Side-chain replacements in a nanobody against 3-hydroxydecanoyl-[acyl-carrier-protein] dehydratase

The target is a bacterial 3-hydroxydecanoyl-[acyl-carrier-protein] dehydratase: MTQKNAYAYEELLQCARGELFGPGNAQLPLPPMLMFDRITRISSEGGAHGKGLVIAELDIRPELWFFDCHFQGDPVMPGCLGLDALWQLLGFFLGWMGGPGRGRALGVGDVKFSGQITPDCRRIRYRVDMKRLIMRRLYMGIADGAVEVDGREIYTAAGLRVGLFTSTENF

The starting binder is a nanobody (VHH): QLQLVESGGGLVQAGGSLRLSCTASGSTYWMGWFRQGPGKEREFVASIFLSSGSIYYVDSVKGRFTISRDNAKNTLYLQMNSLKSEDTAVYYCAAVLDSYITEEYHWGKGTRVTVSS

A model of the two together, with the target as the first chain:
Amino acid sequence: MTQKNAYAYEELLQCARGELFGPGNAQLPLPPMLMFDRITRISSEGGAHGKGLVIAELDIRPELWFFDCHFQGDPVMPGCLGLDALWQLLGFFLGWMGGPGRGRALGVGDVKFSGQITPDCRRIRYRVDMKRLIMRRLYMGIADGAVEVDGREIYTAAGLRVGLFTSTENF
Amino acid sequence: QLQLVESGGGLVQAGGSLRLSCTASGSTYWMGWFRQGPGKEREFVASIFLSSGSIYYVDSVKGRFTISRDNAKNTLYLQMNSLKSEDTAVYYCAAVLDSYITEEYHWGKGTRVTVSS
């Protein structure tokens, strides 16, 4: 597998179909659950902890499905979808690093909300900074995440955890 | 192919009212109004989801503009009251047939609104 440092939407869909990292390995969800349009930067170096980072973007449009139902008369993007986007990115990073197996979110430590995303916003930026990678017998990543909308940080998530598993029968 | 035909634009004095119409040639998932003022980017104004009837307005028009729909005629309306010079723009009707985020908007050709002082 050839590592790239950015991924366009079509390549994210390849990952969602199991075509980027191969059968039985990490996959992104398909739309509409896929929570970003592109990965603009991914690196095994740098980031807040010197252990790598991922940056992704979602272009906000007023017709996105969650604005229809969350909430009628008061449309805002659910915070849980932003949190899931951060888990999706950490899972992608583990597969991108060559980890085998299917991704499962394992938890998060501290989550702080300080703003909202409405239909008239323009763009979300997600940032995930790798903190610890365990790549022996168990494949797991621990990372810190942040979500910005239009240059304003509105959400942080410390201690994101995702694992890759070659067998999920006992999960 | 979905077609959108706008009407109802014109010249109006500040404080006045206009009603815009947009007739769609078929069913849609979501319809909305955008506007483009002189030298500005096209901006979102208001929208409606067909199935739920959920409506959203940007803050600058909230309380002055009312969106509504006649399902039998496949027609979207924008009632614009208490018009200001800042509302001067070409108003575009837009529609989406599908909830996927990668779908391109279907656009009308636009209807011009000019608000004089």
């Amino acid at each position: 597998m050839t590592q790239k440092n950015a991924y366009a939407y079509e390549e994210l869909l390849q990952c969602a179909r199991g075509e980027l990292f191969g059968p039985g390995n990490a996959q992104l969800p398909l739309p509409p659950m896929l929570m970003f349009d592109r990965i603009t930067r991914i690196s095994s170096e740098g980031g807040a902890h010197g252990k790598g980072l991922v940056i992704a973007e979602l272009d906000i449009r007023p017709e996105l499905w969650f604005f229809d139902c969350h909430f009628q008369g008061d449309p805002v993007m659910p915070g849980c979808l932003g949190l899931d986007a951060l888990w999706q990115l950490l899972g992608f990073f583990l597969g991108w690093m060559g980890g085998p197996g299917r991704g499962r979110a394992l938890g998060v430590g501290d989550v702080k909300f300080s703003g909202q995303i409405t239909p008239d916003c323009r763009r979300i930026r997600y940032r995930v900074d790798m903190k610890r990678l365990i790549m022996r017998r168990l494949y797991m990543g621990i990372a810190d995440g942040a979500v910005e909308v239009d240059g304003r940080e509105i959400y942080t998530a410390a201690g994101l955890r995702v694992g890759l598993f070659t067998s999920t029968e006992n999960f | 192919q979905l077609q959108l035909v706008e009407s109802g634009g014109g010249l109006v004095q500040a404080g006045g009212s206009l009603r815009l119409s947009c007739t769609a040639s078929g069913s849609t998932y979501w319809m909305g109004w955008f506007r483009q003022g002189p030298g500005k980017e096209r901006e979102f104004v208001a929208s409606i989801f067909l199935s739920s009837g959920s409506i959203y307005y940007v803050d600058s028009v909230k309380g002055r503009f009312t969106i509504s729909r006649d399902n039998a005629k496949n027609t979207l309306y924008l009632q614009m009251n208490s018009l200001k010079s800042e509302d001067t723009a070409v108003y575009y009707c837009a529609a989406v047939l599908d909830s996927y985020i990668t779908e391109e908007y279907h656009w009308g050709k636009g209807t011009r609104v000019t608000v004089s002082s």

The site centres on an acidic stretch of loop and helix running from P62 to D68 of the target. Binder residues W30, F44, F49, V96 and Y105 rest against it, while S52 and S54 hydrogen-bond to target D68. Beside it, binder Y56 meets the target loops carrying P75, P119 and D120. Numbering is sequential along each chain and follows no antibody scheme. All structures and effects on binding described here come from computation, and none has been measured.

Step 1 makes the replacement F49K in the starting design, where the phenylalanine lies against target E63, F67 and D68. The variant is a poorer predicted binder, with no reliable placement on the target. Lysine might seem suited to the acidic neighbours, but its charge probably cannot make up for the broad contact of a ring.

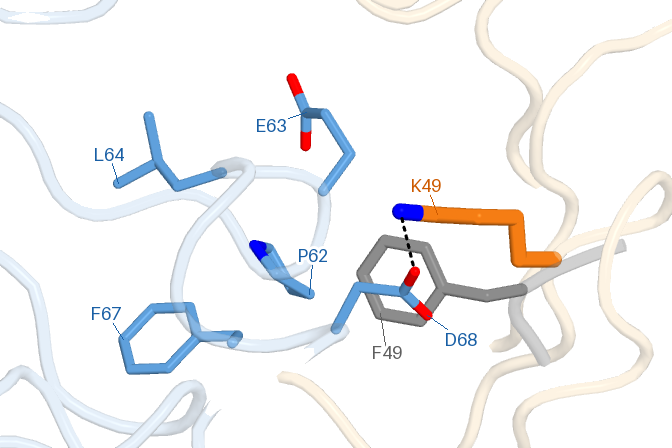
F49K beside target P62, E63, L64, F67 and D68, with the old side chain in gray, the new one in orange and target residues in blue. The close-ups each come from a single predicted structure, whose polar contacts are dashed; the discussion ignores those that don't recur across predictions.

Step 2 tests T102R in the binder's CDR3 loop, at a threonine that only grazes target Y9. The result is a predicted gain, and the variant becomes the current lead. The arginine lies along Y9 and forms a salt bridge with target D37. Its reach and charge appear to outweigh both the nearby positive charge of target R38 and the loss of a backbone hydrogen bond between binder S52 and target Q72. Binder Y100 also comes into contact with target P32.

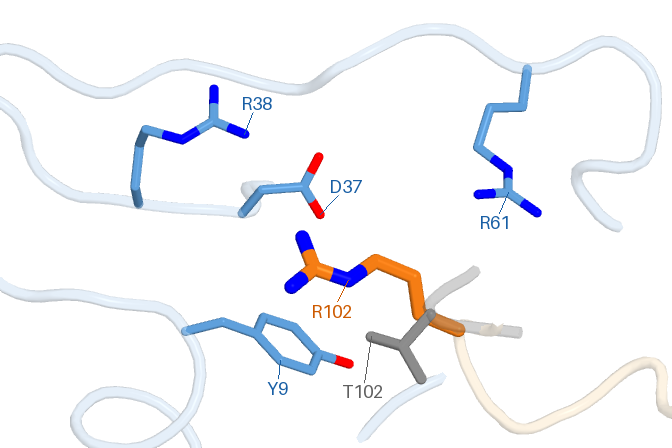
T102R with target Y9, D37, R38 and R61.

Step 3, F49R, puts arginine in place of the ring that touches target E63, F67 and D68. A large predicted loss follows, and the complex cannot be modelled with confidence. As with lysine, a charged group seems a poor substitute for a nonpolar ring here.

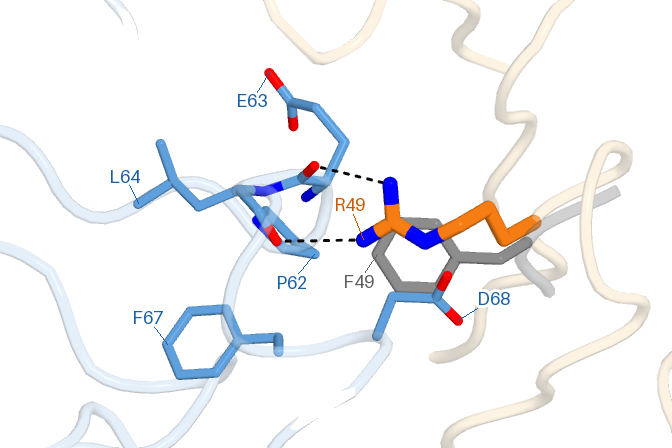
F49R with target P62, E63, L64, F67 and D68.

Step 4 introduces Y100L at the tyrosine now resting on target P32. This variant is a better predicted binder and takes over as the current lead. Leucine keeps the same partner. A smaller, wholly nonpolar side chain may fit the proline ring more comfortably, although no new contact marks the difference.

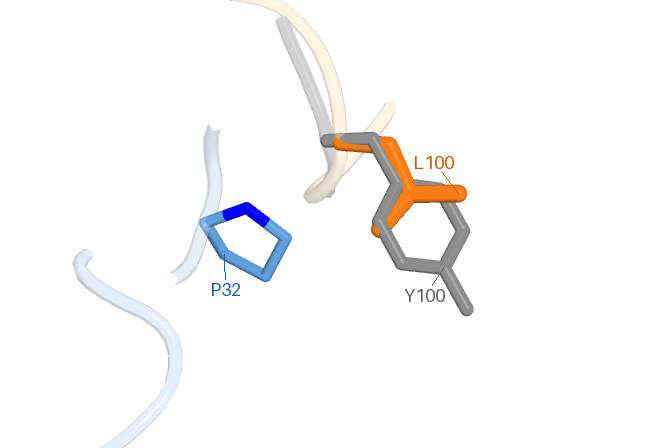
Y100L with target P32.

Step 5, L50W, enlarges a CDR2 residue that has no lasting contact with the target. It brings a predicted gain and is carried forward, so the current lead is T102R/Y100L/L50W. The tryptophan makes no lasting contact either, but binder S54 adds a hydrogen bond to the side chain of target D68. The benefit may be indirect, arising from the way the loop sits.

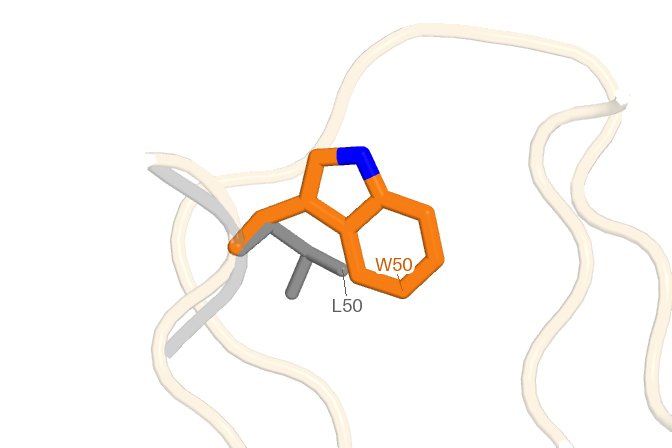
L50W, with no target residue near enough to be drawn.

Step 6 combines W30Y/R102N/Y105W. In the current lead, W30 touches target P62 and E63, R102 engages target Y9 and D37, and Y105 lies against target R61 and E63, hydrogen-bonding to the latter. The combination is a far poorer predicted binder and has no dependable pose. Asparagine cannot keep the salt bridge, and both aromatic side chains change shape, so any of the replacements could be responsible.

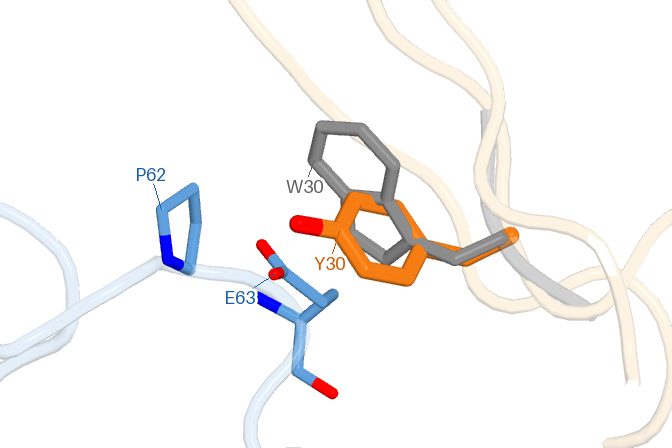
W30Y with target P62 and E63, the variant being laid onto the earlier design's pose.

Step 7, F49Y, adds only a hydroxyl to the ring seated against target E63, F67 and D68. The predicted loss is large. Tyrosine retains those partners and hydrogen-bonds to the target backbone at P62, E63 and L64, while binder Y56 loses its packing against target D120. These contacts do not readily explain so large an effect. One possibility is that burying the hydroxyl in a tight space costs more than its bonds return.

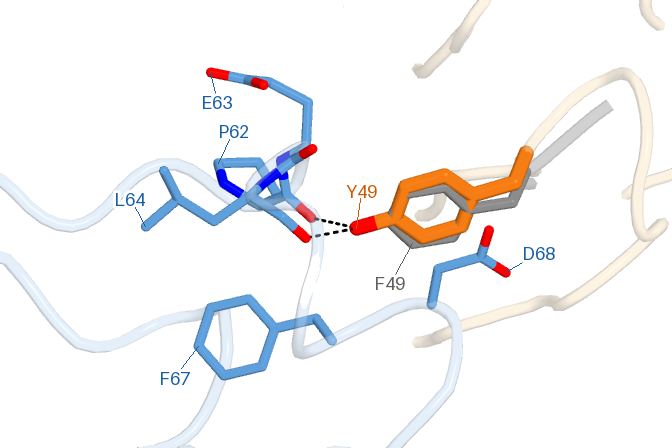
F49Y with target P62, E63, L64, F67 and D68.

Step 8, Y56F, removes the hydroxyl from a tyrosine that covers target P75, P119 and D120 and hydrogen-bonds to D120. Predicted binding is essentially unchanged, and the current lead keeps its tyrosine. Phenylalanine holds the same packing without the hydrogen bond, which suggests that the ring does most of the work.

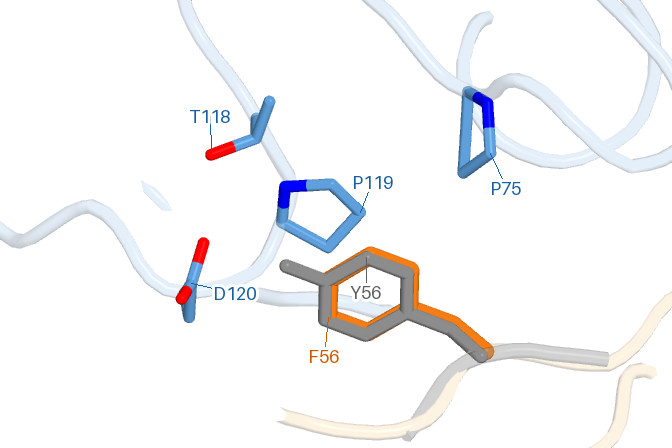
Y56F with target P75, T118, P119 and D120.

Step 9 makes V96E at a valine in contact with target E63. The variant is a much poorer predicted binder, and no trustworthy pose emerges. The likely cause is repulsion between the new carboxylate and that of E63, perhaps worsened by the longer side chain.

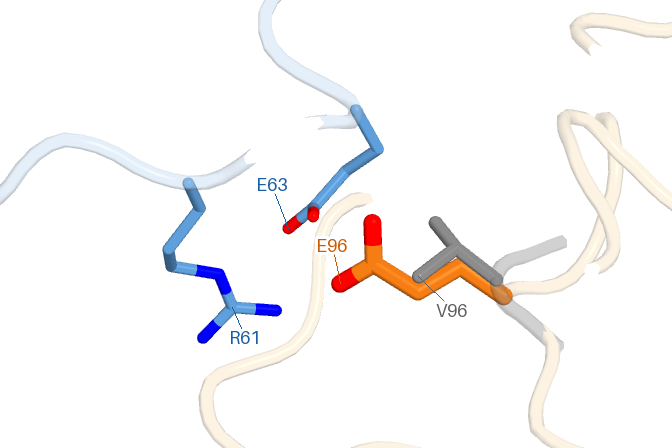
V96E with target R61 and E63, the variant being superimposed on the earlier design's pose.

Step 10 joins Y29H/F49W/E103R. Binder Y29 brushes target E63, W65 and D68, F49 sits against target E63, F67 and D68, and E103 hydrogen-bonds through its backbone to target R61. Together the replacements give a large predicted loss. H29 has no stable contact, R103 keeps the backbone bond, and W49 touches target E63, L64 and D68 but no longer F67. An oversized ring at 49 is a plausible cause, as is a positive charge near R61, but the effects cannot be separated.

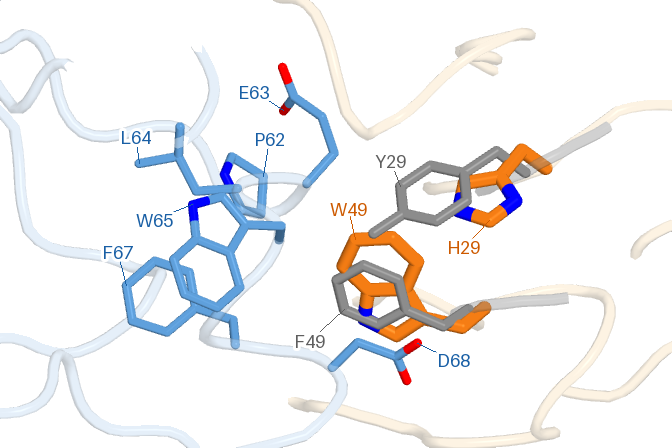
F49W and Y29H with target P62, E63, L64, W65, F67 and D68.

Step 11 applies F49K to the current lead, whose phenylalanine still meets target E63, F67 and D68. This time the variant is a far poorer predicted binder, again without a reliable placement. The replacements adopted elsewhere apparently do not make the ring dispensable.

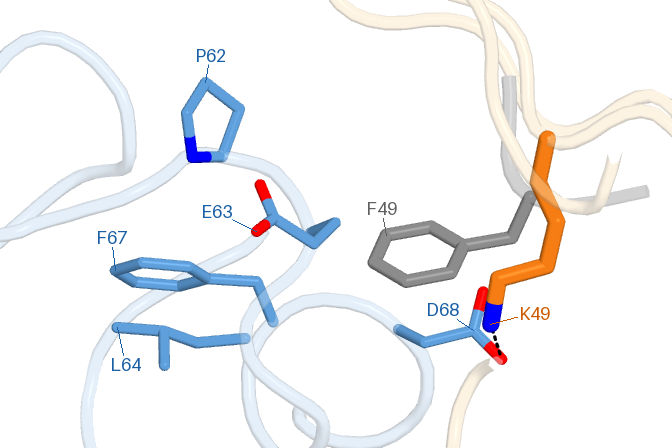
F49K with target P62, E63, L64, F67 and D68.

Step 12 tests Y56F/I101S/E104P. Binder Y56 lies on target P75, P119 and D120 with its hydrogen bond to D120, whereas I101 and E104 have no consistent target partner. The set yields a predicted gain, and all three replacements enter the current lead. F56 keeps the packing, S101 lightly touches target R61, P104 stays clear of the target, and binder L100 extends its contact to target P31. Because Y56F alone is neutral in step 8, the gain probably involves one or both CDR3 replacements. Proline may stiffen the loop, and it removes a negative charge from a binder facing an acidic site, but no variant isolates its contribution.

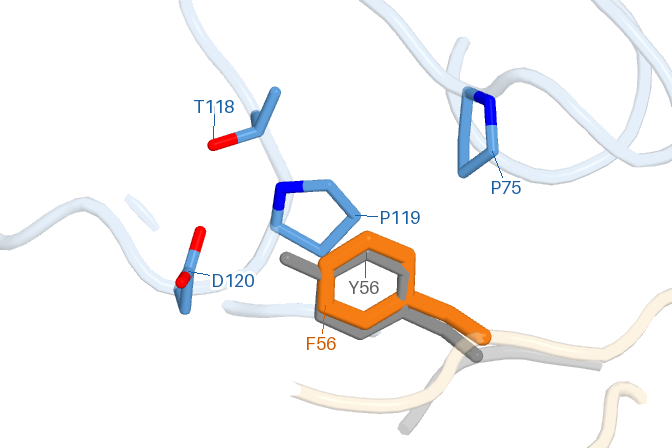
Y56F with target P75, T118, P119 and D120.

Step 13, Y29P, alters a CDR1 tyrosine that only skims target E63, W65 and D68. The outcome is a predicted loss. Proline makes no persistent contact, and the interface shifts elsewhere. Binder L100 leaves target P31 and P32 for W65, and binder S54 no longer packs against target D68. New contacts from binder S99 to target E63 and from the binder E103 backbone to target R61 do not seem to compensate. Proline may distort the backbone next to W30 and so change how the nanobody is seated.

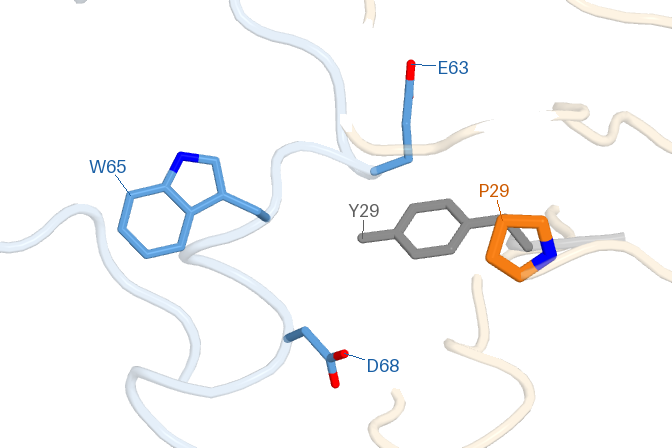
Y29P with target E63, W65 and D68.

Step 14 combines W30V/F49R/S52T. Binder W30 rests on target P62 and E63, F49 on target E63, F67 and D68, and S52 hydrogen-bonds to that same D68. This is a much poorer predicted binder, whose position on the target is uncertain. F49R alone causes a large loss in step 3 and may suffice here, leaving the effects of the other two replacements unknown.

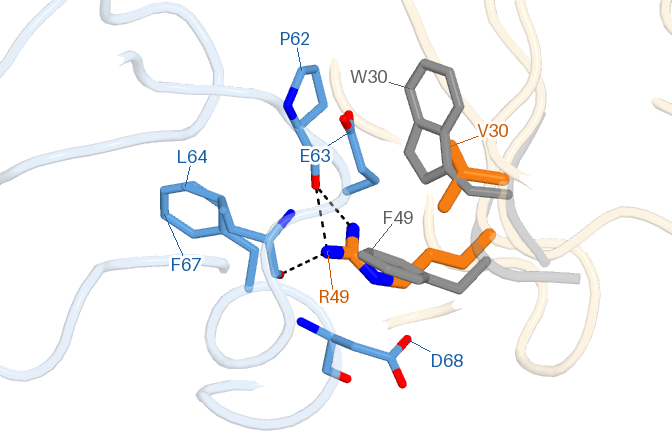
F49R and W30V with target P62, E63, L64, F67 and D68.

Step 15 makes F49R by itself in the current lead, again replacing the ring against target E63, F67 and D68. The predicted loss is large. The modelled arginine forms a salt bridge with D68 and hydrogen-bonds to the target backbone at E63 and L64, but does not touch F67. Binder R102 gains a bond to the backbone of target L34, and binder E103 and Y105 engage target R61. Meanwhile, binder S54 loses its packing on D68 and its bond to that residue's backbone, and binder L100 parts from target P31. The new polar contacts seemingly cannot repay the lost nonpolar fit.

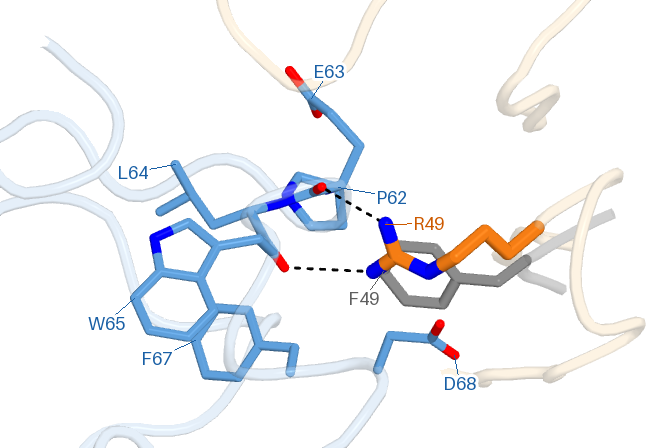
F49R with target P62, E63, L64, W65, F67 and D68.

The best design overall is the lead from step 12, carrying L50W/Y56F/Y100L/I101S/T102R/E104P. It is a far better predicted binder than the start, and its interface is modelled with confidence.

Its sequence is: QLQLVESGGGLVQAGGSLRLSCTASGSTYWMGWFRQGPGKEREFVASIFWSSGSIFYVDSVKGRFTISRDNAKNTLYLQMNSLKSEDTAVYYCAAVLDSLSREPYHWGKGTRVTVSS

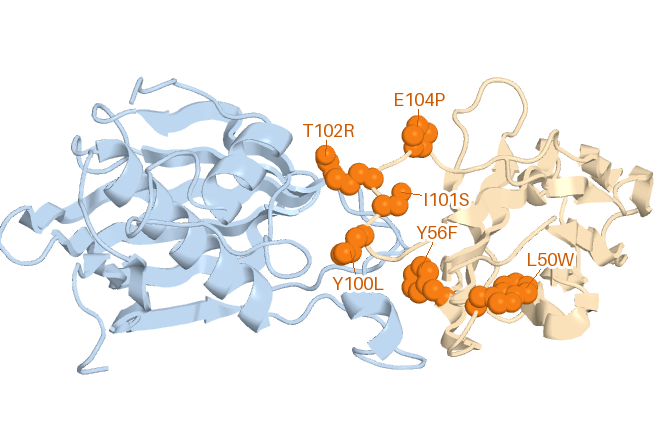
The whole final complex, with the target in pale blue, the binder in pale orange and the side chains that differ from the start as orange spheres.

Against this target, the predictions favor nonpolar packing at the centre of the site despite its acidic character. Binder position 49 is the clearest case: phenylalanine against target E63, F67 and D68 outperforms lysine, arginine and even tyrosine. Around it, the best design keeps W30, F44, V96 and Y105 on the target's P62 and E63, with serines at 52 and 54 bonded to target D68, although of these only V96 is tested alone. Toward the edges, the predictions favor arginine at 102 to reach target Y9 and D37, leucine at 100 against target P31 and P32, and a ring at 56, with or without a hydroxyl. They also favor W50 and the combination containing S101 and P104, which may act through loop shape. They disfavor charged or polar groups at 49, even ones that add hydrogen bonds, as well as an acid at 96 beside target E63 and a proline at 29.